# Fitting a minibinder to Immunity protein 50

How does a small helical protein grip a surface where greasy side chains lie among charges of both signs? This site on Immunity protein 50, from Clostridia, spans strands, loops and helix. A binder has to cover its nonpolar patches while leaving each charge either a partner or access to water.

Target sequence, possibly one domain of the protein: MWYDGIDRNTFIKQIYTKVPELLNVRIDAISLKRDGTEVSVVFDMPVYPDNPPEKWNGNNTVSIEISFFVISEFKLEMKDRYMYGNIDIFSHESKIKIVVDGSILCSFVAEAAVIQRMSAYIDTEI

Starting binder, 72 residues: SRLTDEERAIVRRANREVAARVTDRIWRKFLAENPGASGEAQERYLRILGLVYDRLANADESNADIVLYEQQ

Predicted structure:
């Protein structure tokens, strides 16, 4: 599963009976810090959790931020101003590879990943 | 909404534990993969890991929902 190698992944496994694949997700931000210290990816989960915390009641969308640390081989090509795509996160040779394929093409390699935040909100366009 | 002092202490401790676990794992892997790394190469890598540690240890309260939920 895409979240298996990511730190702080217990909460996501508890709020979803089945954690969704990240297909055609809306991407809010990709942020690169200098010296390969961090890439942060913020996106909306494709499916609202079926077992959410009670305090999320009344919302319809979940935003997630994943931080990736000690970055190499970073590439980004923006084909369209609208940012969406399939996000694939997998282990390869003891590292984490990230591949985004859609209206943008983004890829990089990281030594570690952590789920920084998950928060619920109302998206009025759905 | 606002965290109690006890909740804030729990979140801060958890952030430091994640920061230590993550940077420790990366450091041990670096040493294993680079047994001949020079002092300069080690210092450069540790400088990056210090920034990673600080980012994780000093994470703001926005991660509190995840951290506190997992402590229940």
């Amino acid at each position: 599963m895409w979240y298996d190698g990511i730190d702080r992944n217990t909460f996501i496994k508890q709020i979803y009976t089945k954690v969704p694949e990240l297909l055609n997700v809306r991407i809010d931000a990709i942020s690169l810090k200098r010296d390969g210290t961090e890439v942060s990816v913020v996106f909306d989960m494709p499916v609202y959790p079926d077992n959410p915390p009670e305090k999320w009641n009344g919302n319809n969308t979940v935003s997630i931020e994943i931080s990736f640390f000690v970055i190499s081989e970073f590439k980004l090509e923006m084909k369209d101003r609208y940012m969406y795509g399939n996000i694939d996160i997998f282990s390869h040779e003891s590292k984490i590879k990230i591949v985004v394929d859609g209206s943008i093409l983004c890829s990089f390699v990281a030594e570690a990943a952590v789920i920084q935040r998950m928060s619920a909100y109302i998206d009025t366009e759905i | 909404s606002r965290l109690t002092d006890e909740e804030r202490a729990i979140v801060r401790r958890a952030n430091r534990e994640v920061a230590a676990r993550v940077t420790d794992r990366i450091w041990r892997k670096f040493l294993a993969e680079n047994p001949g790394a020079s002092g300069e190469a080690q210092e450069r890598y540790l400088r990056i890991l210090g920034l990673v540690y600080d980012r994780l240890a000093n994470a703001d309260e926005s991660n509190a929902d995840i951290v506190l939920y997992e402590q229940q």

The structures and the effect of every sequence change are inferred by computation rather than measured. Each variant is made from the best design so far and compared with it, and its substitutions carry forward only if predicted binding improves.

## 1. Y69W

Binder Y69, in helix 3, rests against target F11, Q14 and P53. Does Y69W make this a better binder?

Prediction: No, it is about the same.

Tryptophan keeps the contacts with target F11 and P53 and hydrogen-bonds to Q14. Either aromatic side chain seems able to cover this patch.

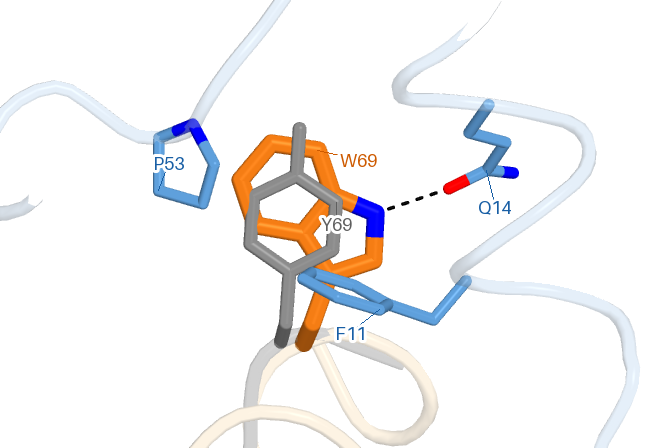
Y69W beside target F11, Q14 and P53, with the old side chain gray, the new one orange and target residues blue. Here and below, any dashes link polar atoms that lie close in one sampled model; the description keeps to bonds found in a majority of the models.

## 2. Y45F/E70L

Binder Y45, in helix 2, touches target V70. Binder E70, in helix 3, lies against target T10 and F11, hydrogen-bonding to the latter's backbone. Which direction does binding move with Y45F/E70L?

Prediction: It stays roughly flat.

Both replacements keep those neighbors, though leucine cannot make the hydrogen bond. Neither that bond nor the tyrosine hydroxyl looks essential, unless opposing effects cancel.

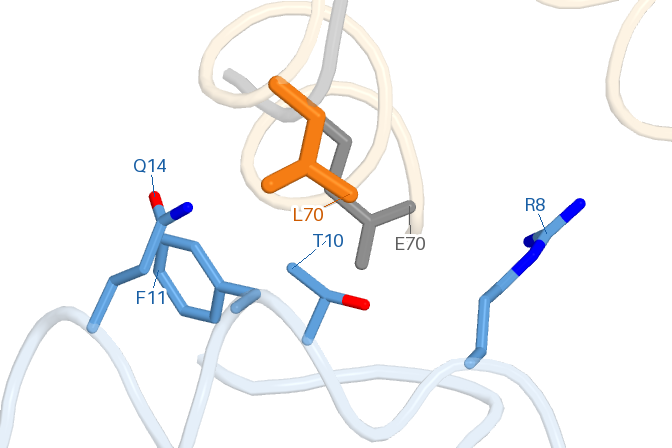
E70L near target T10 and F11.

## 3. E70F

Consider binder E70 alone, with its hold on target T10 and F11. Is the binder improved by E70F?

Prediction: It appears not; little changes.

The ring touches both residues and reaches target Q14. Added surface contact may offset the lost backbone hydrogen bond.

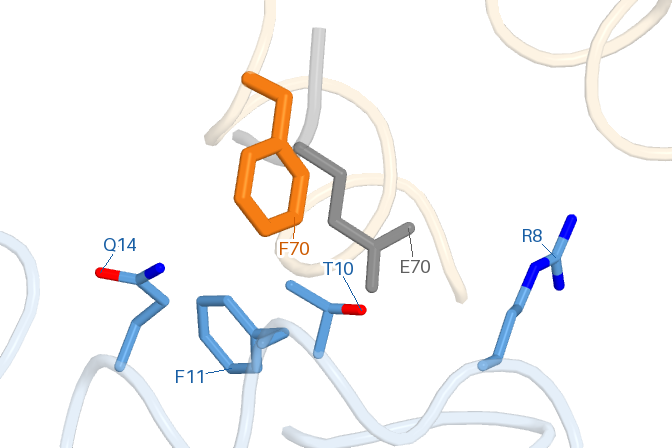
E70F with target T10, F11 and Q14.

## 4. L49V/L51A

In binder helix 2, L49 grazes target V70 and L51 leans on target T37. Does binding get worse or better with L49V/L51A?

Prediction: Most likely neither.

Valine has no steady target contact, and alanine only brushes T37. Elsewhere, binder S62 meets target R117, while binder I26 loses contact with target E111. Both leucines may be peripheral.

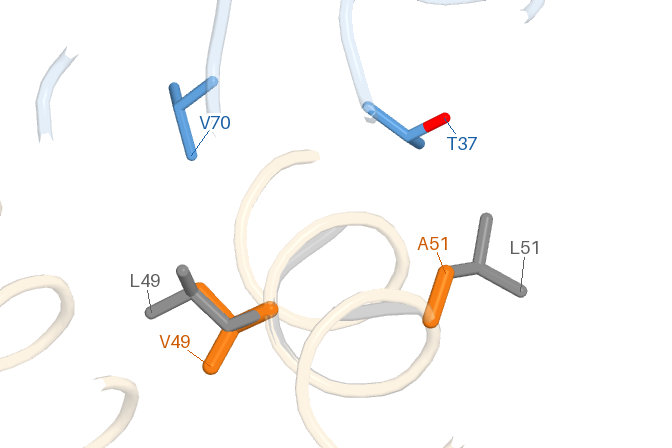
L51A and L49V with target T37 and V70.

## 5. A14M/I66Y

Binder A14, in helix 1, skims target R8, while binder I66, in helix 3, sits among target R8, F11, R117 and M118. How would binding shift with A14M/I66Y?

Prediction: It would probably not shift.

Methionine likewise skims R8. Tyrosine retains target F11 and R117 but trades R8 and M118 for hydrogen bonds to the backbones of I115, Q116 and R117. Binder Y69 also loses target Q14. The new bonds may merely repay the lost contacts.

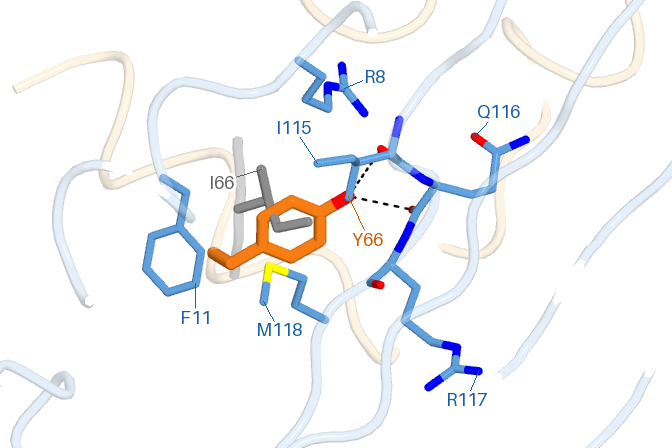
I66Y among target F11, I115, Q116 and R117.

## 6. A59M

A59, in a binder loop, only just reaches target Q116. Assume A59M is introduced. Is binding expected to drop?

Prediction: No, it should stay level.

Methionine settles against target Q116. Laying a nonpolar chain on a polar neighbor probably earns little.

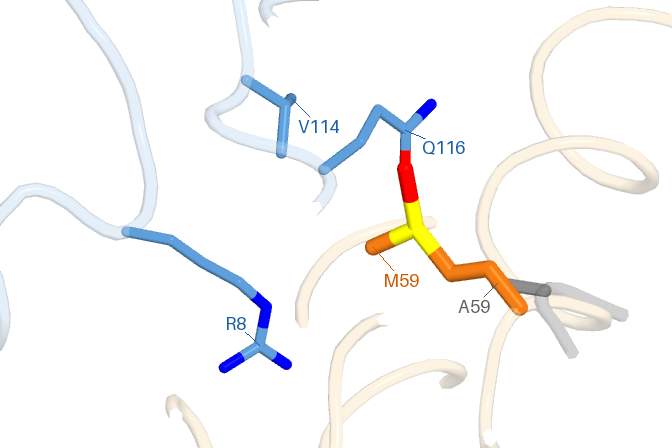
A59M near target R8, V114 and Q116.

## 7. L51I

Binder L51 contacts target T37 from helix 2. Does L51I, which moves the side chain's branch nearer the backbone, make a better binder?

Prediction: No, it makes no real difference.

Isoleucine still meets T37. Together with the alanine variant, this suggests that exact shape matters little here.

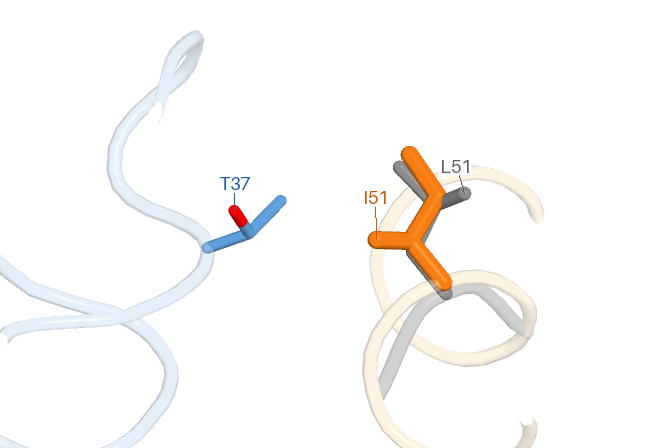
L51I beside target T37.

## 8. V18L

Binder V18, in helix 1, nestles against target R8 and V114. Which way does binding move with V18L?

Prediction: Upward, and this becomes the best design so far.

Leucine contacts target D7 instead, and binder R21 loses its salt bridge to that aspartate. The longer side chain may fit the target loop better, although the contacts alone do not explain the gain. V18L carries forward.

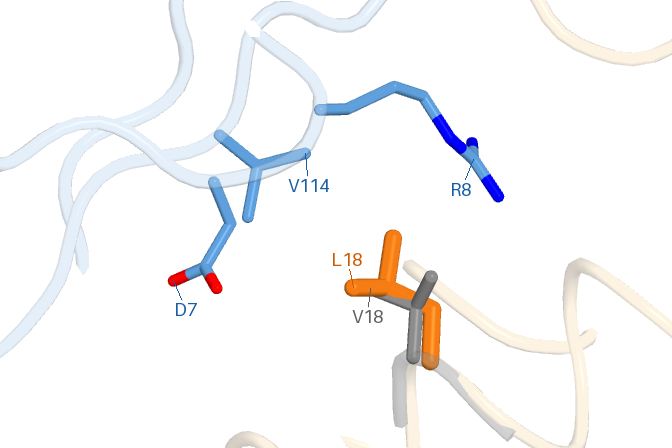
V18L with target D7, R8 and V114.

## 9. S62M

Binder S62, in helix 3, now lies against target R117. Is the binder improved by S62M?

Prediction: Apparently not; binding holds steady.

Methionine touches the same arginine, while binder I66 loses target M118. The extra bulk finds no new partner, which may be why it adds nothing.

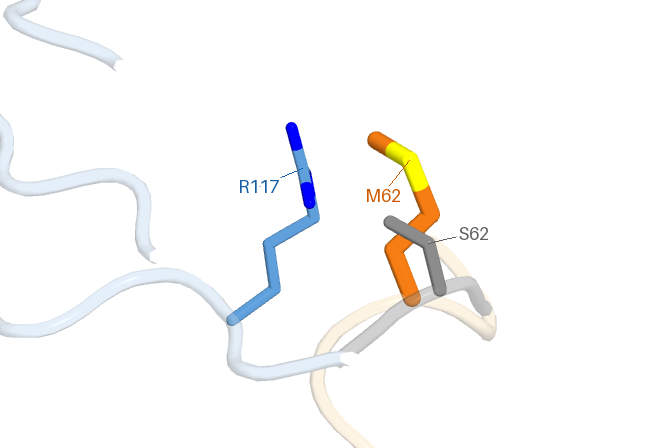
S62M beside target R117.

## 10. V52Y

Binder V52, in helix 2, sits against the ring of target F69. Does binding get worse or better with V52Y?

Prediction: Far worse, most likely.

Tyrosine touches target T37, F69 and V70 and hydrogen-bonds to the backbones of T37 and V70. But binder I26, Y45 and L51 lose their respective contacts with target E111, V70 and T37. The large ring probably wedges the surfaces apart, gaining contacts at its neighbors' expense. Valine stays.

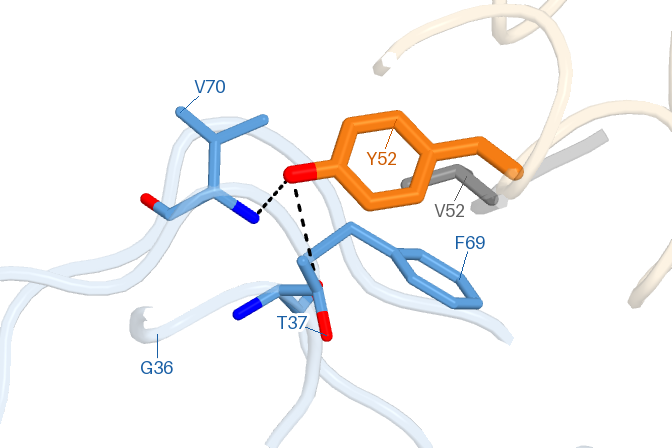
V52Y among target G36, T37, F69 and V70.

## 11. N15D/R25K

In binder helix 1, N15 hydrogen-bonds to target R8, and R25 forms a salt bridge with target D7. How would binding shift with N15D/R25K?

Prediction: It would probably stay put.

Aspartate forms a salt bridge with R8, while lysine finds no lasting partner. Binder R21 regains target D7, and the backbone of binder A14 hydrogen-bonds to target R8. These polar interactions seem to stand in for one another.

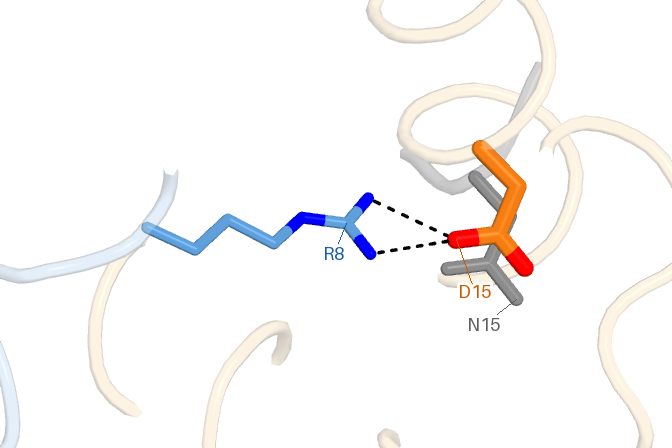
N15D beside target R8.

## 12. L18H/L51S

Binder L18 touches target D7, and binder L51 touches target T37. Suppose both turn polar through L18H/L51S. Is binding expected to drop?

Prediction: No, it remains about level.

Histidine hydrogen-bonds to target D7 and contacts R8 and V114, while serine scarcely reaches T37. Among other shifts, binder R25 leaves target D7 for the backbone of target E111, and binder I26 loses target A112. Reaching D7 may matter more at position 18 than being nonpolar, though the paired substitution leaves this uncertain.

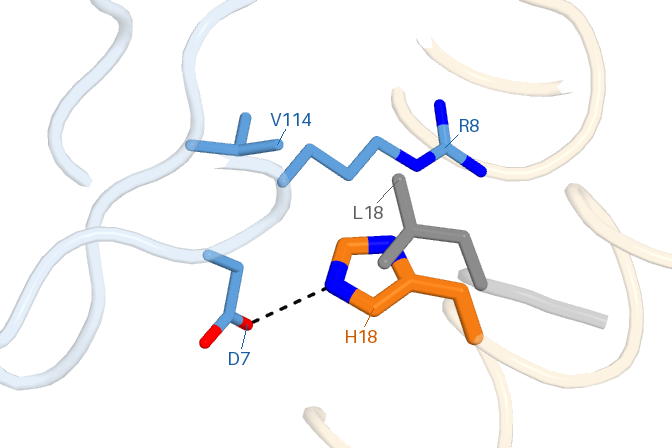
L18H with target D7, R8 and V114.

## 13. N63M

Binder N63, in helix 3, makes glancing contact with target R8 and Q116. Does N63M make a better binder?

Prediction: No, an equivalent one.

Methionine's contact with both is just as faint, so this position probably contributes little with either side chain.

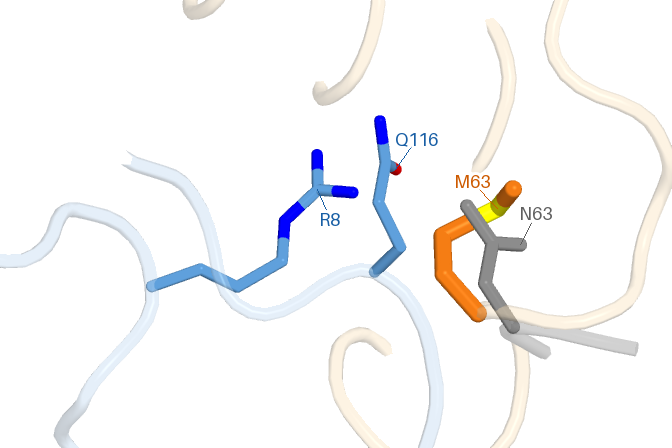
N63M near target R8 and Q116.

## 14. R25E

Binder R25 pairs its positive charge with target D7. Which direction does binding move with the charge reversal R25E?

Prediction: Nowhere much; it stays flat.

Glutamate makes no steady target contact, but binder R21 takes over the salt bridge. New hydrogen bonds join the binder A14 backbone to target R8, and binder K29 to the target E111 backbone. A spare arginine one turn away plausibly cushions the loss.

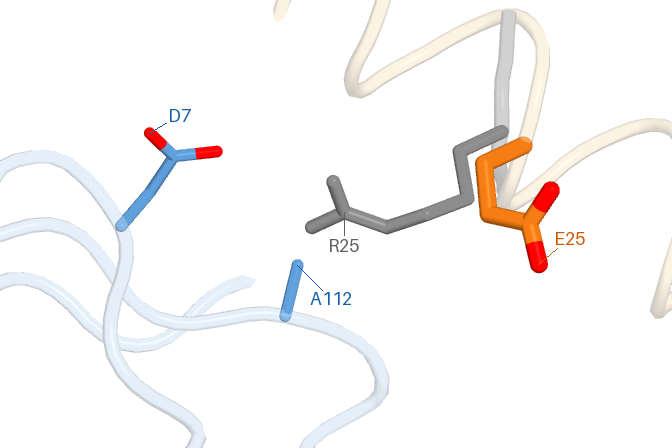
R25E near target D7 and A112.

## 15. A14D

Binder A14 lies at the edge of contact with target R8. Is the binder improved by A14D?

Prediction: It appears not; binding is much the same.

Aspartate does form a salt bridge with R8. Such a pair may gain little, because both charges give up favorable contact with water to form it.

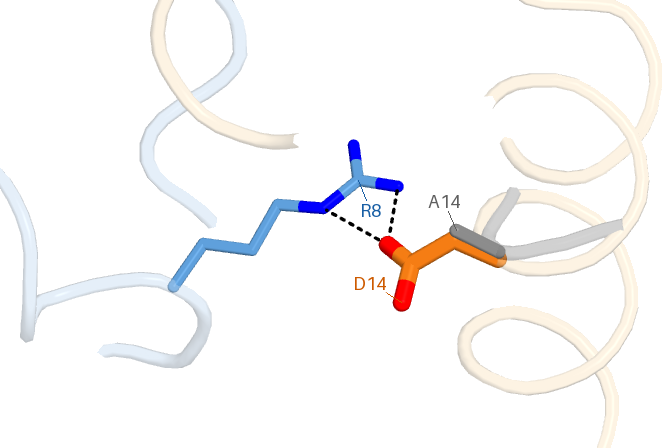
A14D beside target R8.

## 16. E33R/I66M

Binder E33, in helix 1, sits near another negative charge, target E111. Binder I66 contacts target R8, F11, R117 and M118. Does binding get worse or better with E33R/I66M?

Prediction: Better, most likely, and both substitutions are kept.

Arginine forms a salt bridge with target E111, hydrogen-bonds to target S94 and the E93 backbone, and lies along target K95 despite their like charges. Methionine exchanges target M118 for I115 and keeps its other neighbors. Binder K29 gains a hydrogen bond to the target E111 backbone but sits less snugly on S94. Turning repulsion into attraction could explain the gain, as could methionine's flexible fit; neither substitution is tested alone.

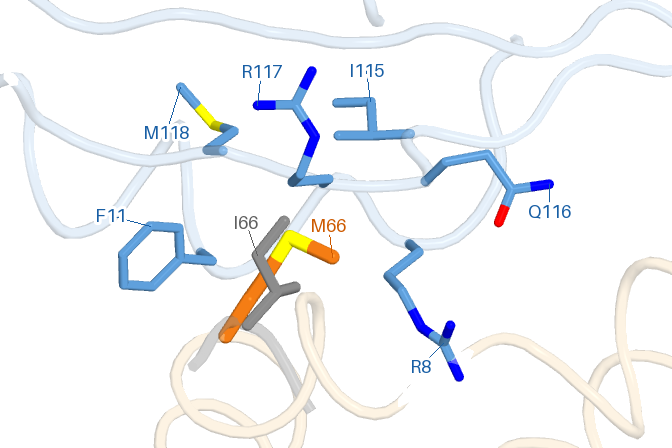
I66M among target R8, F11, I115, R117 and M118.

## What this target asks of a binder

The best design overall carries V18L/E33R/I66M. It is predicted to bind far better than the start, and its interface is modelled with confidence.

Final sequence: SRLTDEERAIVRRANRELAARVTDRIWRKFLARNPGASGEAQERYLRILGLVYDRLANADESNADMVLYEQQ

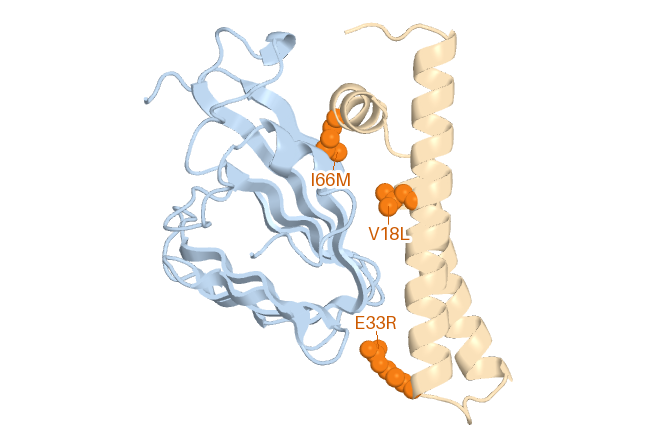
The final complex, with the target pale blue, the binder pale orange and the side chains changed by V18L/E33R/I66M as orange spheres.

In the modelled complex, binder helix 2 covers the target's strands. V52 and L56 meet target F69, Y45 meets target V70, and R55 pairs with target E38 and E65. The case for keeping binder R55 and L56 rests on contacts alone, as it does for the nonpolar V22 and I26 and the positive K29 in helix 1.

The predictions favor a side chain at binder position 18 long enough to reach target D7, such as leucine. They also favor arginine at 33, facing target E111, in combination with methionine at 66, beside target F11 and I115. Tyrosine and tryptophan serve equally at binder position 69, while positions 14, 25, 51 and 70 tolerate varied chemistry.

The predictions give little reward for extra salt bridges to target R8 or for methionines at binder positions 59, 62 and 63. They favor keeping binder position 52 small and nonpolar, and avoiding a bulky ring there that costs its neighbors their contacts.